Designing a nanobody against holo-[acyl-carrier-protein] synthase

The surface this nanobody covers runs along a strand, through a short helix and across a loop into another strand. It belongs to holo-[acyl-carrier-protein] synthase from Marispirochaeta, and the sequence used may be just one domain of the protein. All structures and binding effects described here are computed predictions, not measurements.

Target: MDKSMPICRNLPELPLNTFLTERRMSALGNDIVSIPRIASLLTRGGDRFMRRCFTPAEVSDCLGKANPPVHFAGRWAAKEAVFKALRLKWDRPFSWKEIEIVSGPDHAPLVRLSPAILKRYPPDQVPEILLSISHCSEYAYAVALALTGQKSEVKR

Starting nanobody: QVQLQESGGGLVQPGGSLRLSCTASESINSLKVIGWYRQISGKERELVARIYIKQLTEDYSDSVKGRFTITRDNTKNTVYLQMNSLKRGDTAVYYCNAYLRRGGESLEIWGQGTQVTVSS

Predicted complex (target, then binder):
């Protein structure tokens, strides 16, 4: 039984003091999504599901991959993780397209937030989102960290 | 100390176009938000358009949506405001504005302003 449990050995070395002292972590969000469930949604209600929940750019990117259900599931988990990290509420009409997952350099996931979300913050306090997405054969998982700077005062 | 230098203002007829430039003394990527405000004579400064740098998002006031476009050129540390279909009501002093954090402080920086006059 012990041979089946991998040990994480290649964690990135981060200069913890440098990273944390420059920014204040506001909140963490995560989510896990069934890939077979997403695959079923794509098969039965594909156009409707894609158009309601994803931007045209997201759809185009996911459909261009070798296994689209994995990528749709990853983006869905990412949208949910970001929603939780920002502590968003269902207090107004909300579209999941307001949280867009964009491929950045080296295919790292980046987050584009709608102006409606961003207007909730003073311009000097808009959160930066760090996002990581992973999957296995059955599930996609995402974690989002919302990082905010201090207002006009130095953090001590 | 970050400085913002505006250019591109001038006189234009209704329906015409102008492009404003705002050059920062440092990398645009070090800013949180950069954009344009305007002050119409007798009124308070109002937002025109801005870019949220890390969030990859542009925001426009309703009065300019579809007519104005904000863009950036990171290699020149410059933000542009392309103003099309100009109206007499667009006559104002246009200011570049940016927010950043430096040494734990929030800083707001303004340019000197550039006059845009829409008149026949």
């Amino acid at each position: 039984m012990d041979k089946s449990m991998p040990i994480c050995r290649n964690l990135p070395e981060l200069p913890l003091n440098t990273f944390l002292t420059e920014r204040r972590m506001s909140a963490l969000g995560n989510d896990i999504v069934s890939i077979p469930r997403i695959a079923s949604l794509l098969t039965r209600g594909g156009d409707r599901f894609m158009r309601r929940c994803f931007t045209p750019a997201e759809v185009s990117d996911c459909l261009g991959k070798a296994n689209p259900p994995v990528h749709f599931a990853g983006r869905w988990a990412a949208k949910e993780a970001v929603f939780k990290a920002l502590r968003l509420k269902w207090d107004r009409p909300f579209s999941w397209k307001e949280i867009e997952i964009v491929s950045g350099p080296d295919h790292a996931p980046l987050v584009r937030l709608s102006p409606a979300i961003l207007k909730r913050y003073p311009p000097d306090q808009v959160p930066e989102i760090l996002l990581s997405i992973s999957h296995c054969s059955e599930y996609a998982y995402a974690v989002a960290l919302a990082l905010t700077g201090q207002k006009s005062e130095v953090k001590r | 100390q970050v400085q913002l230098q505006e250019s591109g203002g001038g006189l234009v007829q209704p329906g015409g176009s102008l492009r404003l430039s705002c050059t920062a003394s440092e990398s645009i990527n070090s800013l949180k938000v950069i954009g344009w405000y305007r002050q119409i004579s007798g009124k308070e400064r109002e937002l025109v358009a801005r870019i949220y740098i890390k969030q990859l998002t542009e925001d426009y006031s309703d009065s300019v949506k579809g007519r104005f476009t904000i863009t950036r050129d990171n290699t020149k540390n410059t933000v542009y405001l392309q103003m099309n279909s100009l109206k007499r009501g667009d006559t104002a002093v246009y200011y570049c504005n940016a927010y950043l954090r430096r040494g734990g402080e929030s800083l707001e920086i303004w340019g000197q302003g550039t006059q845009v006059t829409v008149s026949s």

Residues are numbered sequentially along each chain, without an antibody numbering scheme. Each variant is built on the best design so far, called the baseline, and compared with it.

In the binder's CDR2, Q55 lies against target L118 and V126 and hydrogen-bonds to the P127 backbone, while R101 in CDR3 rests on target Q150. What does Q55F/R101N do?

Prediction: The modelled interaction gets stronger, and this variant becomes the baseline. F55 gives up the hydrogen bond but packs against target L113, L118, V126, P127 and I129, while N101 has no steady contact. An aromatic ring plausibly suits this hydrophobic patch better than an amide, though neither replacement is tested alone.

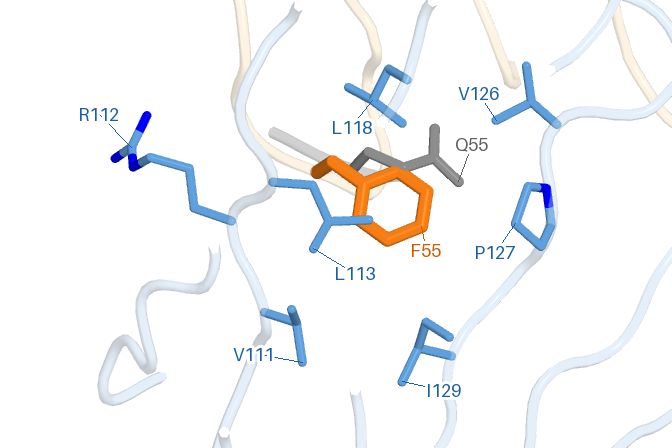
Q55F beside target L113, L118, V126, P127 and I129, with the old side chain gray, the new one orange and target residues blue. These views use one predicted model apiece and draw its polar contacts as dashes; only those that persist from model to model count as bonds in the text.

Binder T57, in CDR2, hydrogen-bonds to the target's L113 backbone and touches P115 and L118. Nearby D59 meets P115 and forms a salt bridge with target K119. How does T57V/D59Y compare?

Prediction: Binding is reduced, so the baseline stays. V57 packs against R112, P115 and L118 but has no hydroxyl for the hydrogen bond, and Y59 only grazes P115 and K119. Losing these polar links probably outweighs new contacts elsewhere.

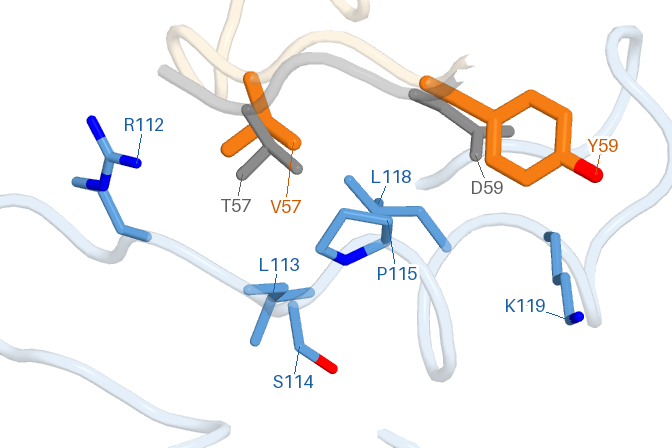
T57V/D59Y with target R112, L113, P115, L118 and K119.

The binder's L56, also in CDR2, hydrogen-bonds through its backbone to target R112. Does L56Q make a difference?

Prediction: Binding is essentially unchanged, and the replacement is not kept. Q56 also hydrogen-bonds to R112, which suggests that this position tolerates a polar side chain without profiting from it.

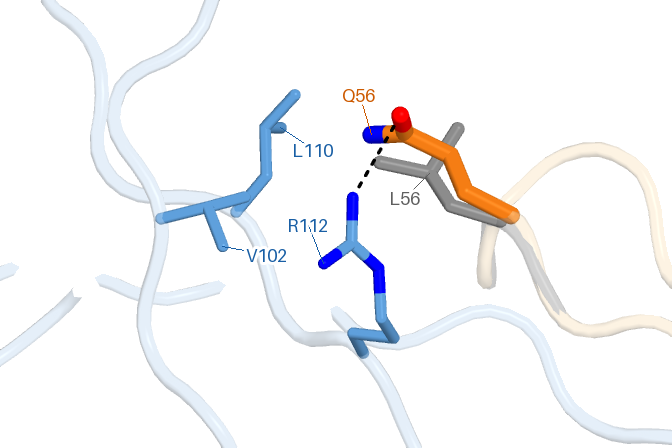
L56Q near target V102, L110 and R112.

In CDR1, binder K32 hydrogen-bonds to the target's D124 backbone, and in CDR2, Y52 sits against target L118 and V126. What follows from K32L/Y52M?

Prediction: The modelled interaction gets much weaker, with no reliable placement of the binder. Leucine lacks lysine's hydrogen-bonding amine and methionine lacks tyrosine's flat ring, so either loss could be responsible.

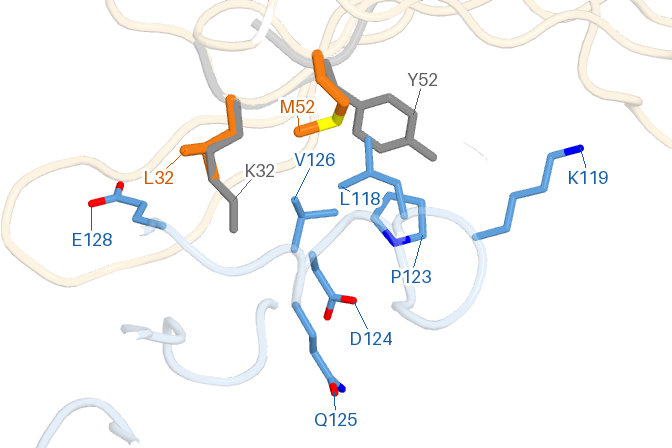
K32L/Y52M laid onto the baseline pose, near target L118, D124 and V126.

Consider binder Y52 again, on target L118 and V126, together with D59, the partner of target K119. What happens with Y52S/D59W?

Prediction: This variant is far inferior by the score, and its position on the target is uncertain. Serine would leave much of the ring's space empty, and tryptophan cannot form a salt bridge.

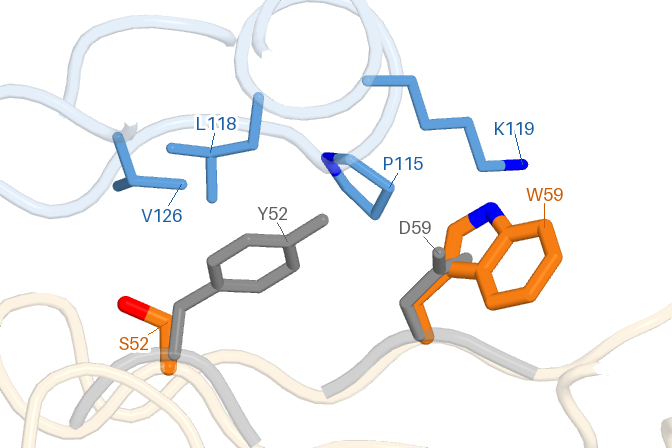
Y52S/D59W superimposed on the baseline pose, with target P115, L118, K119 and V126.

Binder S106, in CDR3, touches target D124 and hydrogen-bonds to its backbone and to target S152, while L56 has its backbone bond to R112. Where does L56M/S106G lead?

Prediction: Binding is improved, and both replacements join the baseline. M56 only brushes L110 and R112, as G106 does D124. Binder K32, however, now packs against D124 and moves its hydrogen bond to the V126 backbone, and binder V33 meets target P123. Glycine may let the loops settle differently, but the credit cannot be assigned.

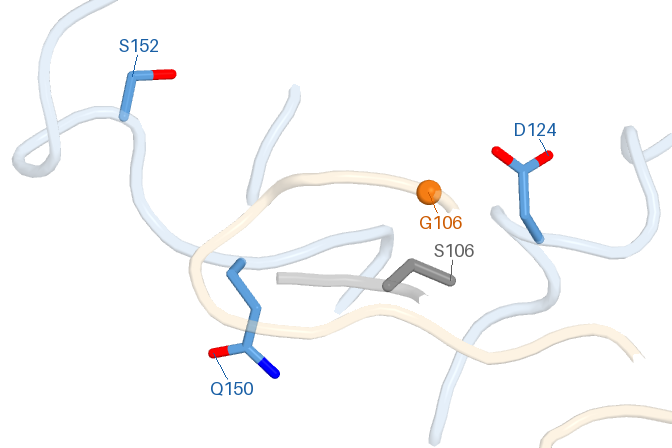
S106G beside target D124, Q150 and S152.

Binder T57 bonds to the target's L113 backbone and touches P115 and L118, whereas L107 in CDR3 hardly reaches D124. What is the effect of T57N/L107K?

Prediction: The pair is predicted to weaken binding and is dropped. N57 keeps the hydrogen bond and touches R112, L113 and L118, but no longer P115, while K107 remains peripheral. Binder D59 loses both P115 and its salt bridge to K119, a likely part of the cost.

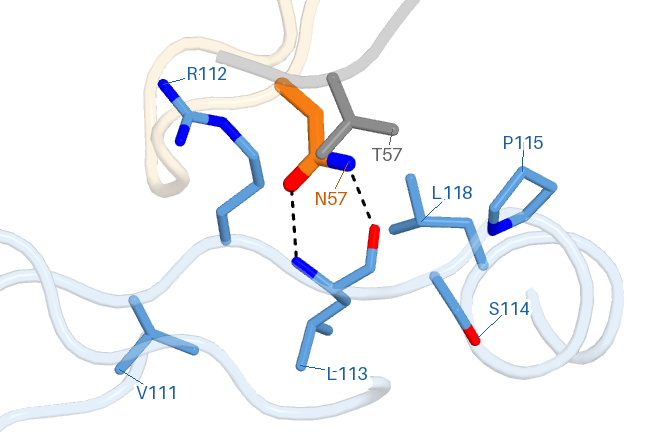
T57N with target R112, L113, P115 and L118.

Binder F55 occupies the hydrophobic patch around target L118, and T57 holds the neighbouring L113 backbone. How does F55W/T57E fare?

Prediction: Binding is greatly reduced, and the model finds no convincing complex. Tryptophan may be too large for the patch, or glutamate may bring an unpaired charge against the hydrophobic face of the helix.

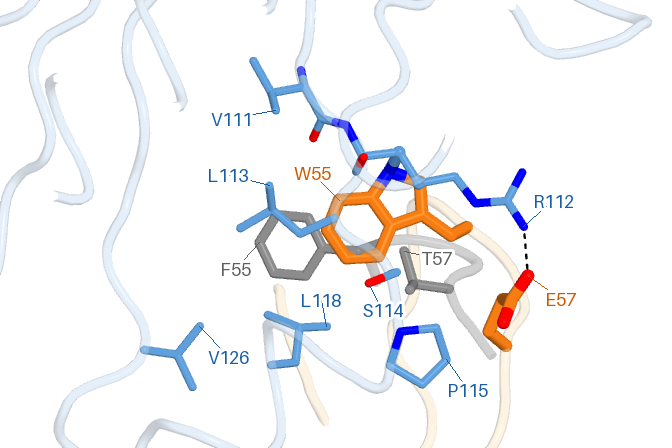
F55W/T57E laid onto the baseline pose, near target L113, P115, L118 and V126.

The binder's M56 skims target L110 and R112, and Y99 in CDR3 rests on target P123 and D124. What about M56L/Y99H?

Prediction: The modelled interaction gets far weaker. L56 regains its backbone bond to R112, but H99 touches only P123, and binder N101 loses a hydrogen bond that it makes to the D124 backbone in the baseline. The smaller ring may support this target loop less well, although position 56 could contribute too.

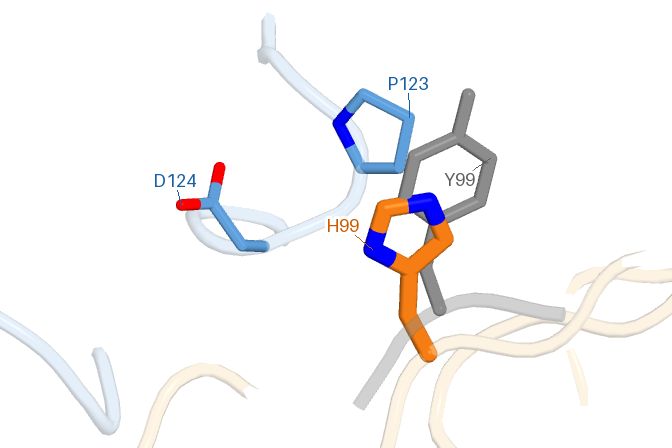
Y99H beside target P123 and D124.

G104, in the binder's CDR3, makes only glancing contact with target Q150. What does G104V change?

Prediction: This single replacement is predicted to weaken binding sharply, leaving no dependable pose. So faint a contact does not explain the loss. Glycine may permit a backbone turn or a close approach that branched valine cannot.

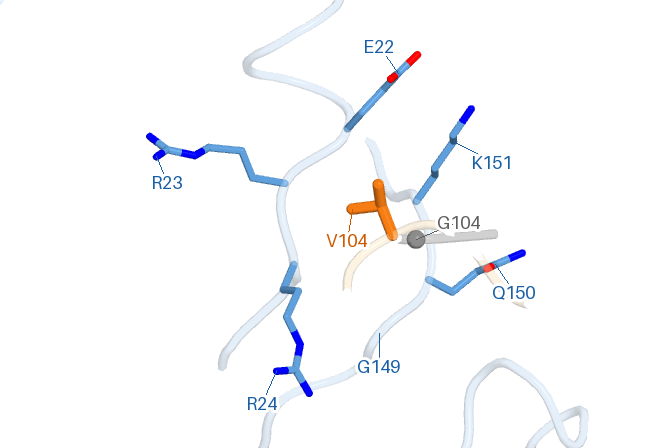
G104V near target R23, G149, Q150 and K151.

Binder E108, later in CDR3, has no persistent contact with the target. Does reversing its charge with E108K matter?

Prediction: The variant is superior by the score and becomes the baseline. K108 has no persistent contact either, so contacts offer no explanation. A longer-range attraction to acidic target residues or an effect on loop shape is conceivable.

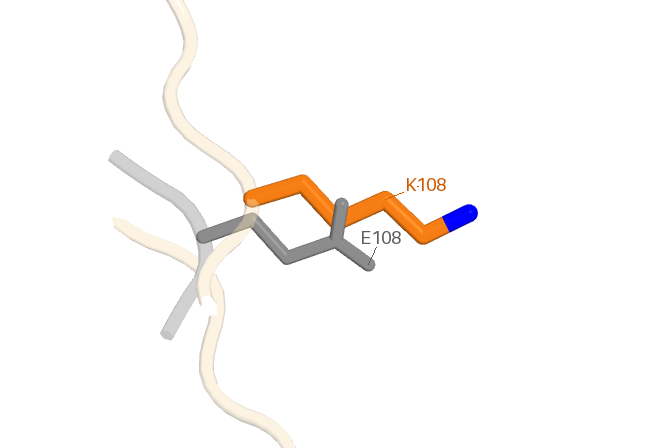
E108K, with no target residue close enough to be drawn.

Binder K32 now lies against target D124 and bonds to the V126 backbone, while Y52 covers L118 and V126. What comes of K32R/Y52V?

Prediction: Binding is greatly reduced, and no trustworthy arrangement emerges. Arginine preserves the charge but has a broader tip, and valine has much less reach than tyrosine. Either could disturb the fit around V126.

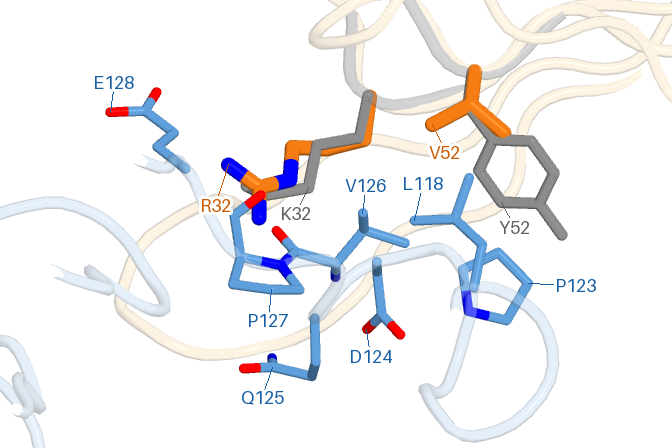
K32R/Y52V superimposed on the baseline pose, with target L118, D124 and V126.

Binder R102, in CDR3, has no lasting target contact, and Y52 touches L118 and V126. How does Y52F/R102L compare?

Prediction: It is far inferior by the score. F52 retains the same packing partners, L102 stays clear of the target, and binder E58 gains a salt bridge to R112, but N101 loses its bond to D124. The missing hydroxyl or an altered CDR3 might be responsible, and the contacts do not settle which.

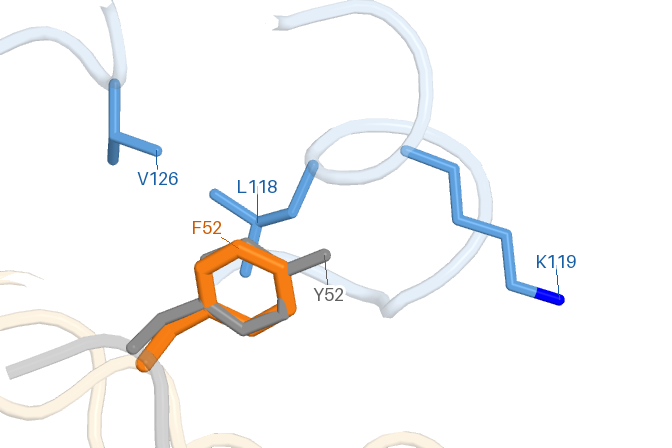
Y52F with target L118, K119 and V126.

In CDR2, binder M56 just reaches target R112, and E58 just reaches P115. What is expected of M56L/E58I?

Prediction: The modelled interaction gets weaker. L56 and I58 make the same faint contacts, which leaves the decline unexplained. One possibility is that isoleucine exposes hydrophobic surface where glutamate was comfortable in water.

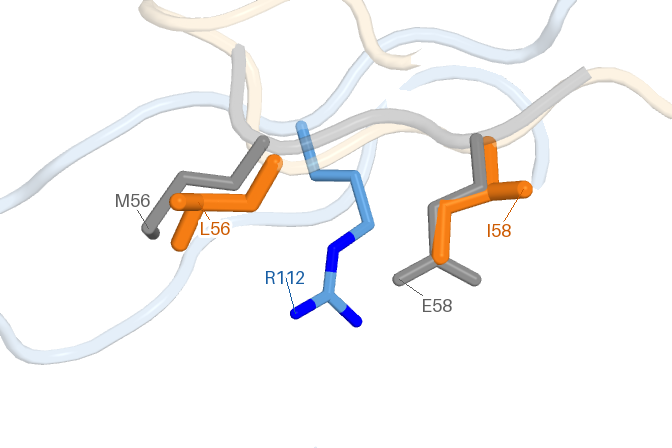
M56L/E58I near target R112.

Return to binder T57, bonded to the target's L113 backbone and set against P115 and L118. What does T57W do alone?

Prediction: Binding is severely reduced, and the binder cannot be placed with confidence. Here the loss belongs to position 57. The large indole probably cannot fit where threonine tucks its hydroxyl against the target backbone.

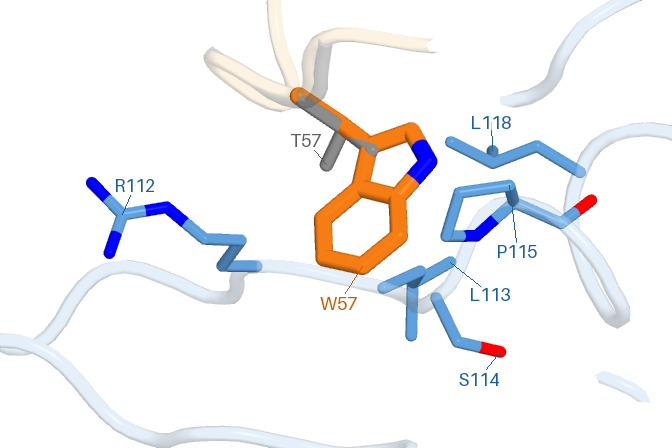
T57W laid onto the baseline pose, near target L113, P115 and L118.

Binder Y52 rests on target L118 and V126, and Y99 on P123 and D124. How does the interface respond to Y52W/Y99I?

Prediction: The pair is predicted to weaken binding greatly. W52 adds contact with P123, and I99 keeps the old partners. Yet binder V33 loses P123, F55 loses P127, and K32 trades packing on D124 for a bond to its backbone. The new shapes may be displacing their neighbours.

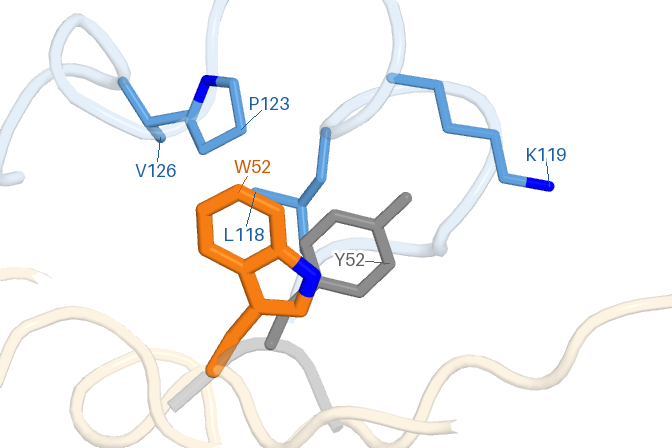
Y52W beside target L118, P123 and V126.

Binder Y52 and F55 share target L118 and V126, with F55 also reaching L113, P127 and I129. What happens with Y52K/F55I?

Prediction: The modelled interaction gets much weaker, and no well-defined complex results. Both rings are gone and a charge is introduced beside hydrophobic residues, which probably undermines the central packing.

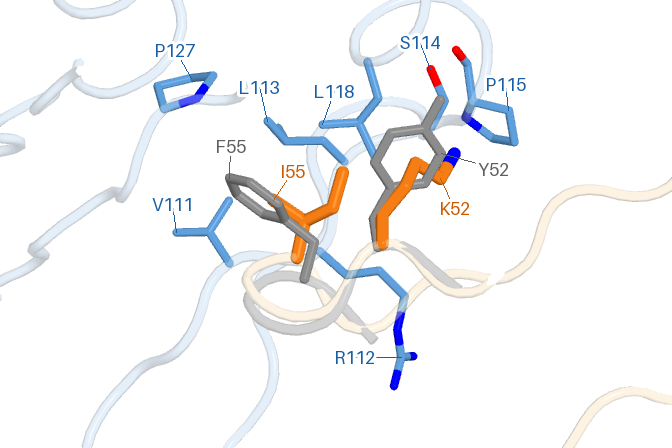
Y52K/F55I superimposed on the baseline pose, with target L113, L118 and P127.

Binder R50, in CDR2, lightly touches target K119 and P123, close to where Y52 meets L118 and V126. What does R50T/Y52Q bring?

Prediction: Binding is greatly reduced, with the pose left uncertain. Glutamine is probably a poor substitute for a ring on this hydrophobic surface, though shortening R50 may also matter.

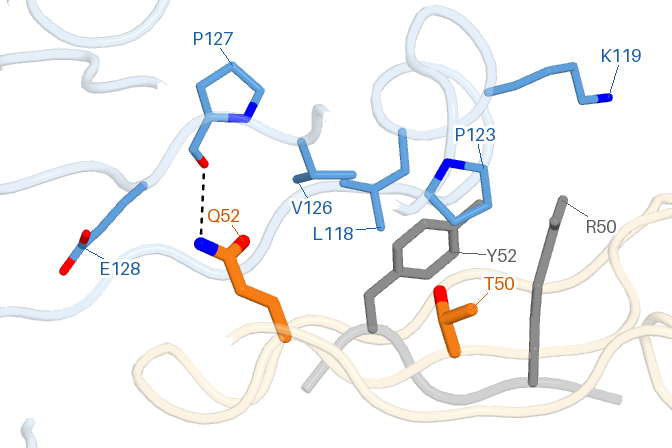
R50T/Y52Q near target L118, K119, P123 and V126.

The best design overall carries Q55F/L56M/R101N/S106G/E108K. It is far superior to the start by the score, and its interface is predicted with confidence.

Final nanobody: QVQLQESGGGLVQPGGSLRLSCTASESINSLKVIGWYRQISGKERELVARIYIKFMTEDYSDSVKGRFTITRDNTKNTVYLQMNSLKRGDTAVYYCNAYLNRGGEGLKIWGQGTQVTVSS

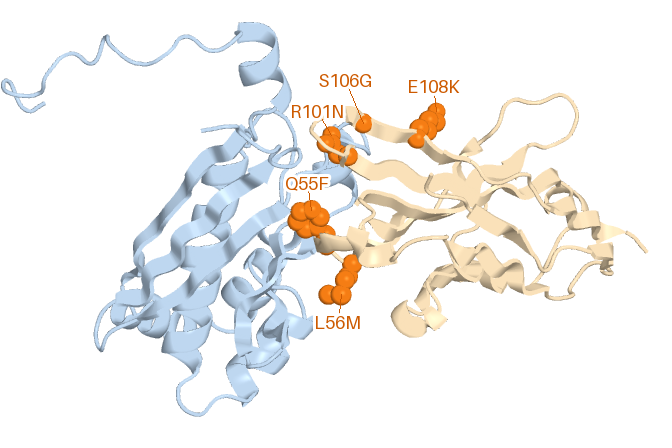
The whole final complex, with the target pale blue, the binder pale orange and side chains that differ from the start shown as orange spheres.

What, then, does this target want from a binder? The predictions favor aromatic CDR2 side chains over its hydrophobic patch: F55 across target L113, L118, V126, P127 and I129, and Y52 on L118 and V126. Every variant that replaces Y52 scores much lower, although each also carries another replacement. Beside the patch, they favor a small hydrogen-bonding side chain, T57, for the target's L113 backbone, and an acidic one, D59, for target K119.

The target loop from P123 to V126 is held by binder V33 and Y99 through packing, and by K32 and N101 through hydrogen bonds to its backbone. In CDR3 the predictions also favor glycine at 104, lysine at 108 and, together with M56, glycine at 106, despite little direct contact. They argue against bulk at 57, valine at 104, and trading the interface's rings or polar links for generic hydrophobic contact.